# A nanobody against ribose-5-phosphate isomerase

The target is ribose-5-phosphate isomerase from a Clostridiales bacterium: MIILAYDHGAYKMFQKIKKYLSAQGIEYKEFASKEYDALDNFSSFAKSANTEVLKGNIGIYGCRSGLGMSMASNRKKGIRGALCINPRFAQMSRKHNDANVCILPCDYICFCRAKRIINKFLKTEFLGGKYQKRVDELDDIN

The starting nanobody, numbered sequentially like the target, is: QVQLQESGGGLVQPGGSLRLSCAASGTDSFSIIVGWYRQAPGKERELVASIGLFDFRTYAESVEGRFTISRDNVKNTLYLQMNSLKPEDTAMYYCRDGIRRSWGQGTQVTVSS

Predicted complex (target, then binder):
Amino acid sequence: MIILAYDHGAYKMFQKIKKYLSAQGIEYKEFASKEYDALDNFSSFAKSANTEVLKGNIGIYGCRSGLGMSMASNRKKGIRGALCINPRFAQMSRKHNDANVCILPCDYICFCRAKRIINKFLKTEFLGGKYQKRVDELDDIN
Amino acid sequence: QVQLQESGGGLVQPGGSLRLSCAASGTDSFSIIVGWYRQAPGKERELVASIGLFDFRTYAESVEGRFTISRDNVKNTLYLQMNSLKPEDTAMYYCRDGIRRSWGQGTQVTVSS
Repeated sequence: MIILAYDHGAYKMFQKIKKYLSAQGIEYKEFASKEYDALDNFSSFAKSANTEVLKGNIGIYGCRSGLGMSMASNRKKGIRGALCINPRFAQMSRKHNDANVCILPCDYICFCRAKRIINKFLKTEFLGGKYQKRVDELDDIN
Repeated sequence: QVQLQESGGGLVQPGGSLRLSCAASGTDSFSIIVGWYRQAPGKERELVASIGLFDFRTYAESVEGRFTISRDNVKNTLYLQMNSLKPEDTAMYYCRDGIRRSWGQGTQVTVSS
């Protein structure tokens, strides 16, 4: 299942993403205002979504630049959120870092690029090997 | 809690074939991205094959053309068909649910005369 978290800055983008996921038969659960709300807070959505990601789900988060959502999501142990500006970032975040959350900078990408980022993220597996120790050490930083 | 159980390993001669299976319990289905890994003695566990969105498959260079990954979502089972086996394929093989970071206990594959 895909876990969506987004604020007002990503609202229009995520309506398109939801339509795409539904057309592909991909289940999702969202954490966002039910309608556009210019005053909503990405931090609370990231907190709720992180709980569901840690149950063994993939996260796709978004805000205007992706920076706030990236910072908020990565505060939780076990979350490996990757801000992805293009499909190569999505690929490398999976291959090298075992990312479980893909974060979209919705003001800086069109929907066609967002779709390519999401597809690459969902097609790419972690390499293991020398990268395993690096990933395991992330949870020991604090 | 998700539990993964590999099976189908064993001793086989060079050029032979084996089919590995990985059954998942404690969940309704595997994650969108799943894979087979192997660990030879003294080496790290590394990716052999994966299957992801739209059944997009990837393979390590050393097994491309010889191994085939597949899944059956009805049986909740992941497979690895291994053909033209070589002695360097000798390893413990593990399945992984990539997003849940769940591993199986492994199944030994030994390729020798």

Every structure and binding outcome here is predicted, not measured.

## 1. L53F+R101S

Binder L53 (CDR2) lies against target N119 and L122, while R101 (CDR3) forms salt bridges with target D98 and D136. What do phenylalanine and serine do here?

Predicted binding is much weaker. F53 reaches target I2, I26 and I58 but loses the backbone hydrogen bond to L122, and S101 makes no salt bridges. Either loss could matter.

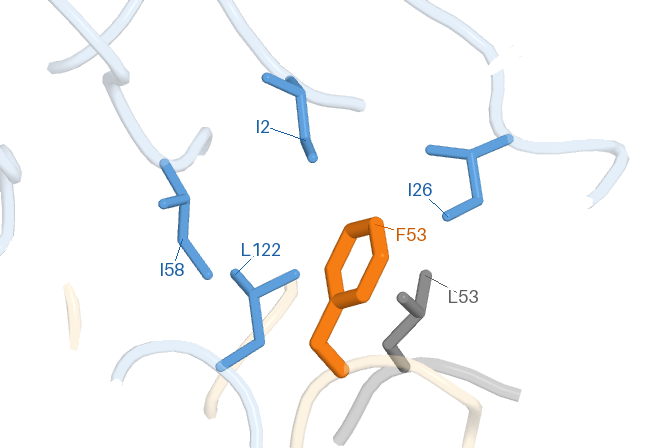
L53F near target I2, I26, I58 and L122, with the old binder overlaid on the new pose (old side chain gray, new orange, target blue). In every panel, a dashed line is a polar contact in that particular model; the text follows the consensus of the predictions, so the two can differ.

## 2. R96G+I99V

In CDR3, R96 pairs with target D98 and E125 and rests on F126, while I99 touches target G56, N57 and I58. Can both be smaller?

The mutant comes out far behind in the prediction. V99 keeps the same neighbors but G96 has no lasting contact, so the missing salt bridges are the likelier cause.

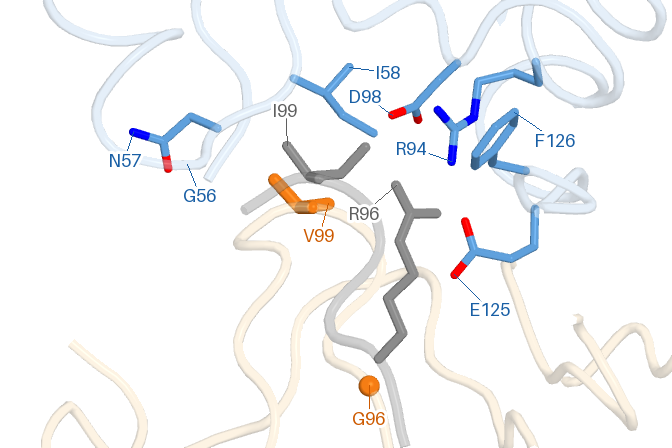
R96G and I99V with target G56, N57, I58, D98, E125 and F126.

## 3. S31K+G52S

S31 (CDR1) grazes target G56, and G52 (CDR2) grazes target L122 and K123. What happens when both grow?

The predicted effect is strongly negative. S52 meets target K123, K31 only brushes G25, and the nanobody shifts, pulling its I32 off target I2 and L122. Crowding at position 52 may be responsible.

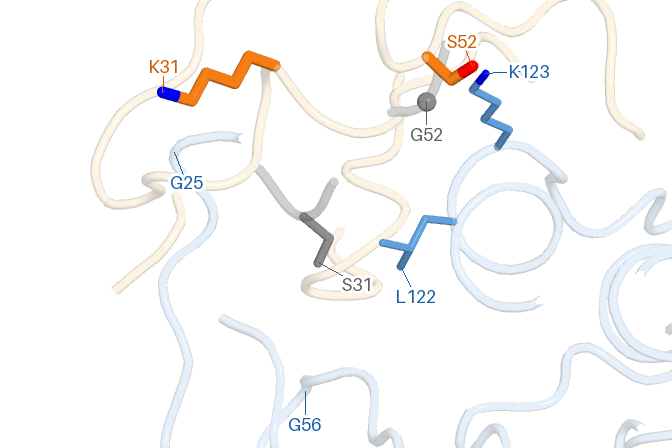
S31K and G52S with target G25, G56, L122 and K123.

## 4. I33Y+G35D

In CDR1, I33 sits on target L122, T124 and E125, and G35 lightly touches E125. How do tyrosine and aspartate fare?

They are predicted to destabilize the complex greatly, leaving no reliable pose. The ring may be too bulky, and aspartate could repel target E125.

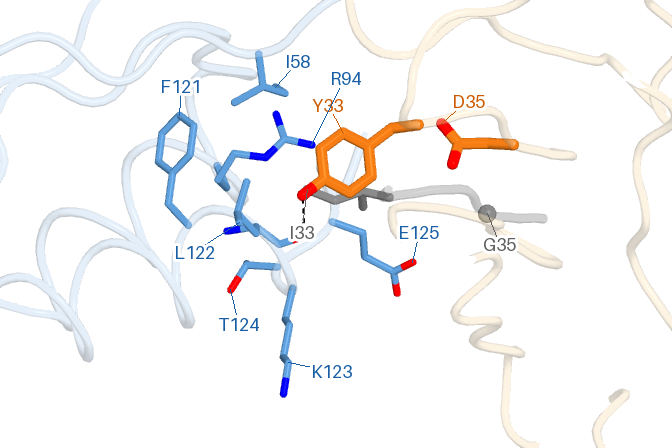
I33Y and G35D with target L122, T124 and E125.

## 5. F54H+I99V

F54 (CDR2) leans on target Q24, and I99 on target G56, N57 and I58. What follows from histidine and valine?

Predicted binding is stronger, and this mutant becomes the running best. H54 hydrogen-bonds to Q24, plausibly suiting that polar amide better than phenylalanine does, while V99 retains N57 and I58. Binder L53 gains target K123, and R101 bonds to the backbone of target V53 and N57, though CDR1 loses some packing. Since I99V is tolerated here, suspicion in mutant 2 falls further on R96G.

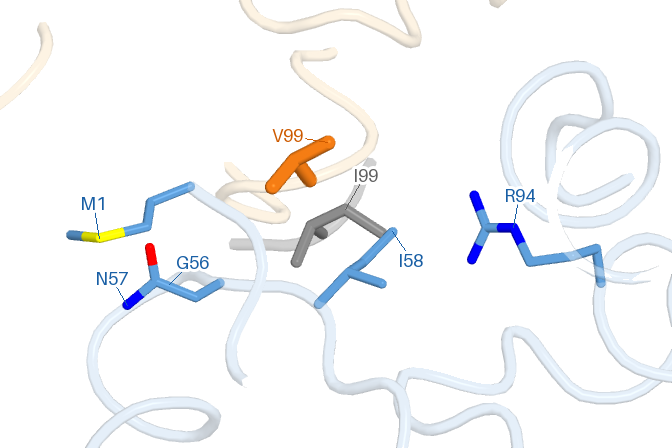
I99V with target G56, N57 and I58.

## 6. I33W+L53Q

Binder I33 contacts target L122 and E125, while L53 contacts target N119, L122 and K123. How does a large ring paired with a polar amide perform?

It falls far behind the running best in the prediction, with no dependable placement. Both mutations may spoil the close hydrophobic fit around target L122.

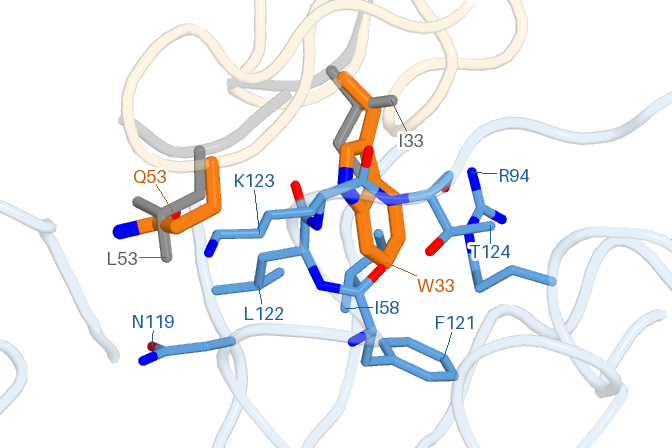
I33W and L53Q, overlaid on the earlier pose, with target N119, L122 and K123.

## 7. V34H+F56Y

V34 (CDR1) skims target E125, and F56 (CDR2) lies along target K123. What does extra polarity bring?

The predicted effect is positive, so both mutations join the running best. H34 still only skims E125, and Y56 keeps a ring against K123. These unchanged contacts do not explain the gain.

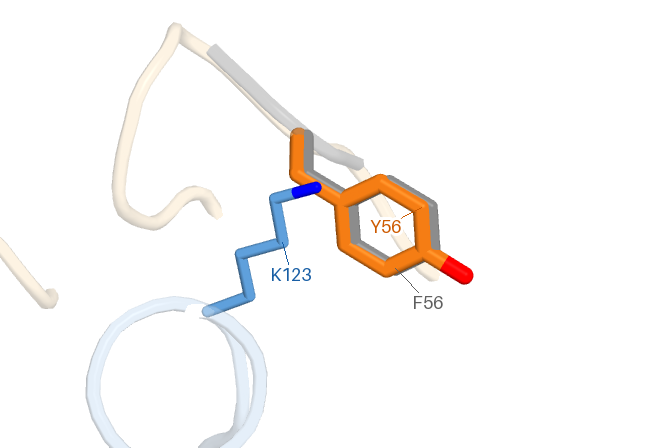
F56Y beside target K123.

## 8. L53D+V99M

Binder L53 covers target N119, L122 and K123, and V99 touches target N57 and I58. What if one becomes acidic and the other longer?

Predicted binding is far weaker, and the pose is uncertain. Burying a charge against target L122 is probably costly, though methionine may also fit poorly.

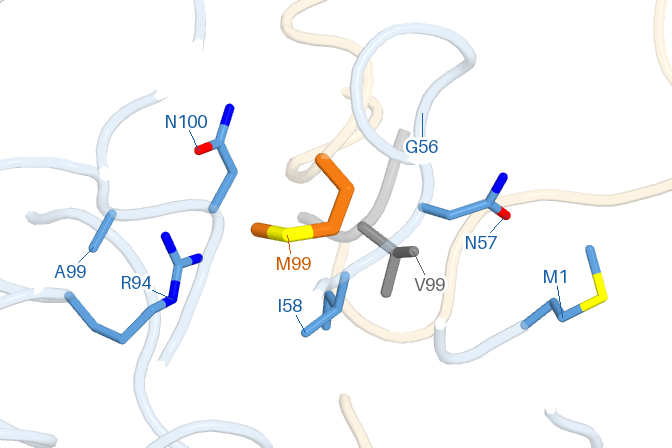
V99M with target G56, N57 and I58.

## 9. H54L+R100K

Binder H54 hydrogen-bonds to target Q24, and R100 (CDR3) just reaches target G56. How do leucine and lysine compare?

This mutant comes out behind in the prediction. K100 settles against G56, but L54 hardly meets Q24 and cannot hydrogen-bond through its side chain, which likely outweighs the added packing.

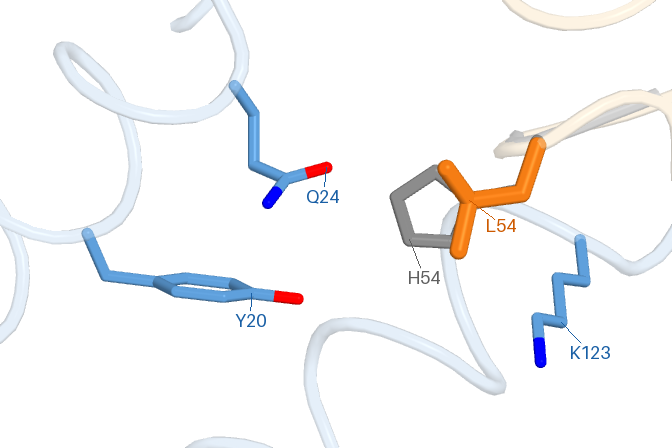
H54L with target Y20, Q24 and K123.

## 10. I32V+H54E

I32 (CDR1) rests on target I26, and H54 bonds to target Q24. What comes of shortening one and charging the other?

The pair is predicted to destabilize the complex substantially. E54 forms a salt bridge with target K123, but the Q24 bond, the I26 contact and binder L53's packing on K123 all disappear. The new charge pair apparently cannot repay those losses.

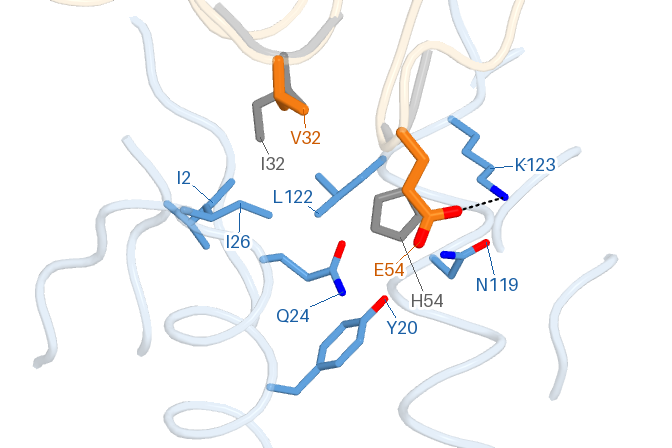
I32V and H54E with target Q24, I26, L122 and K123.

## 11. G35S+H54R

Binder G35 sits at the edge of target E125, and H54 partners target Q24. What do serine and arginine change?

The predicted effect is large and negative, with no trustworthy pose. Position 35 may lack room for a side chain, or arginine may repel target K123.

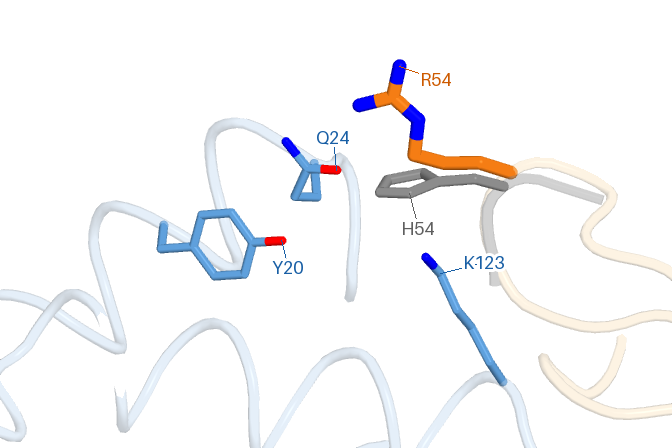
H54R, overlaid on the earlier pose, with target Y20, Q24 and K123.

## 12. I33L+R96Y

Binder I33 touches target L122 and E125, while R96 bridges target D98 and E125 near the like-charged R94. How do an isomer and a neutral ring behave?

Predicted binding is much weaker, and no clear pose emerges. Tyrosine cannot form salt bridges, a plausible cause, though leucine's different branching could contribute.

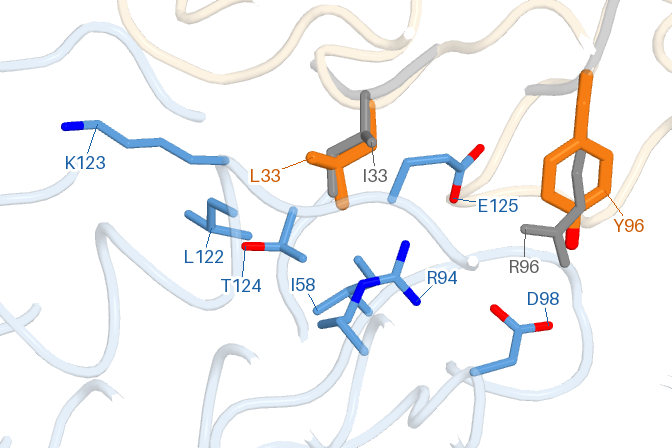
I33L and R96Y, overlaid on the earlier pose, with target R94, D98, L122 and E125.

## 13. S50L+L53V

In CDR2, S50 contacts target E125, and L53 contacts target N119, L122 and K123. What if the first grows and the second shrinks?

The mutant lands far behind in the prediction, without a credible pose. Leucine may crowd target E125, and valine may fill leucine's place poorly.

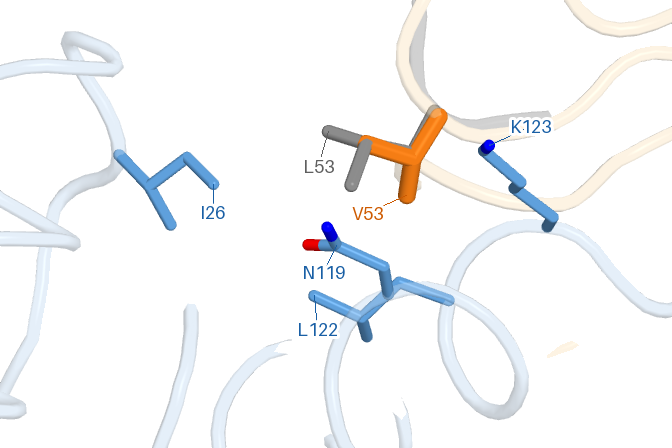
L53V, overlaid on the earlier pose, with target N119, L122 and K123.

## 14. L53M+G98S

Binder L53 nestles among target N119, L122 and K123, while G98 (CDR3) brushes target I58, R94 and E125. What do methionine and serine offer?

Their predicted effect is strongly negative. M53 keeps L122 and its backbone bond but trades N119 and K123 for target Y20, Q24 and I26. S98 hydrogen-bonds to target E125, while binder R101 leaves target N100. The contacts give no clear explanation for so large a drop.

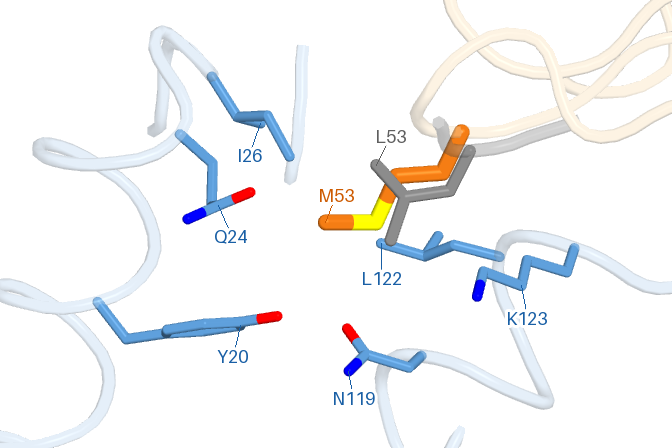
L53M with target Y20, Q24, I26, N119, L122 and K123.

## 15. L53P+G98L

Binder L53 makes a backbone hydrogen bond with target L122, and G98 lies near target I58, R94 and E125. Where do proline and leucine lead?

They are predicted to destabilize the complex severely, and the placement is unreliable. Proline restricts the backbone and lacks an amide hydrogen, while leucine may overfill glycine's space.

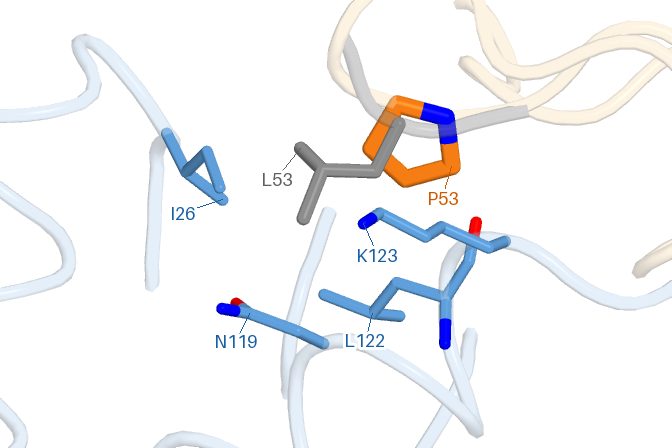
L53P, overlaid on the earlier pose, with target N119, L122 and K123.

## 16. R96D+G98Y

Binder R96 pairs with target D98 and E125, and G98 also grazes E125. What results from a charge reversal and an added ring?

Predicted binding is far weaker, with no convincing pose. Aspartate probably repels both target acids, and tyrosine may clash nearby.

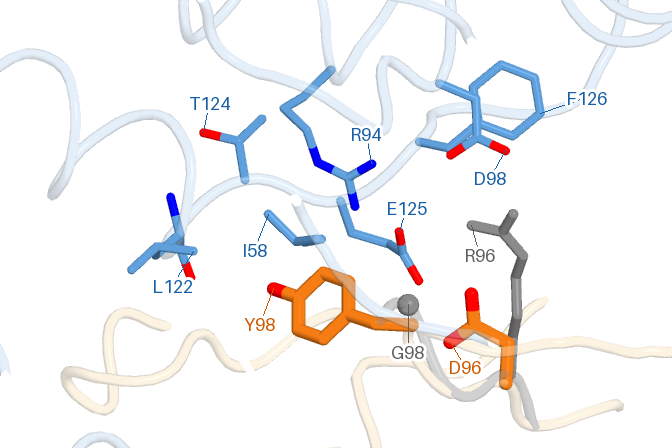
R96D and G98Y, overlaid on the earlier pose, with target R94, D98, E125 and F126.

## What the predictions favor

The best design is mutant 7, carrying V34H+F54H+F56Y+I99V. It has a confidently modelled interface and comes out far ahead of the start in the prediction: QVQLQESGGGLVQPGGSLRLSCAASGTDSFSIIHGWYRQAPGKERELVASIGLHDYRTYAESVEGRFTISRDNVKNTLYLQMNSLKPEDTAMYYCRDGVRRSWGQGTQVTVSS

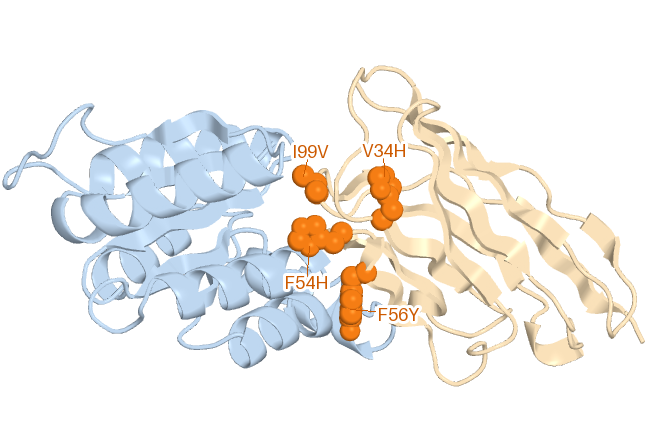
The final complex, with the target pale blue, the binder pale orange and the mutated side chains as orange spheres.

Every mutant changes two residues, so preferences at single positions are inferences.

Target residues 122 to 130 carry much of the interface. The predictions favor aliphatic binder I33 and L53 around target L122, a ring at binder 56 against target K123, and positive R96 between target D98 and E125. Binder framework residues Y37, E44, R45 and L47, all untested, hydrogen-bond to the backbone from target F126 to K130.

Around that core, they favor binder H54 as a polar partner for target Q24, I32 on target I26, a compact V99 on target I58, and R101 bonding to the target backbone. H34 accompanies a gain without an evident role.

They argue against replacing binder L53 or I33, removing the positive charge at 96, placing leucine, glutamate or arginine at 54, or enlarging G35, S50, G52 or G98.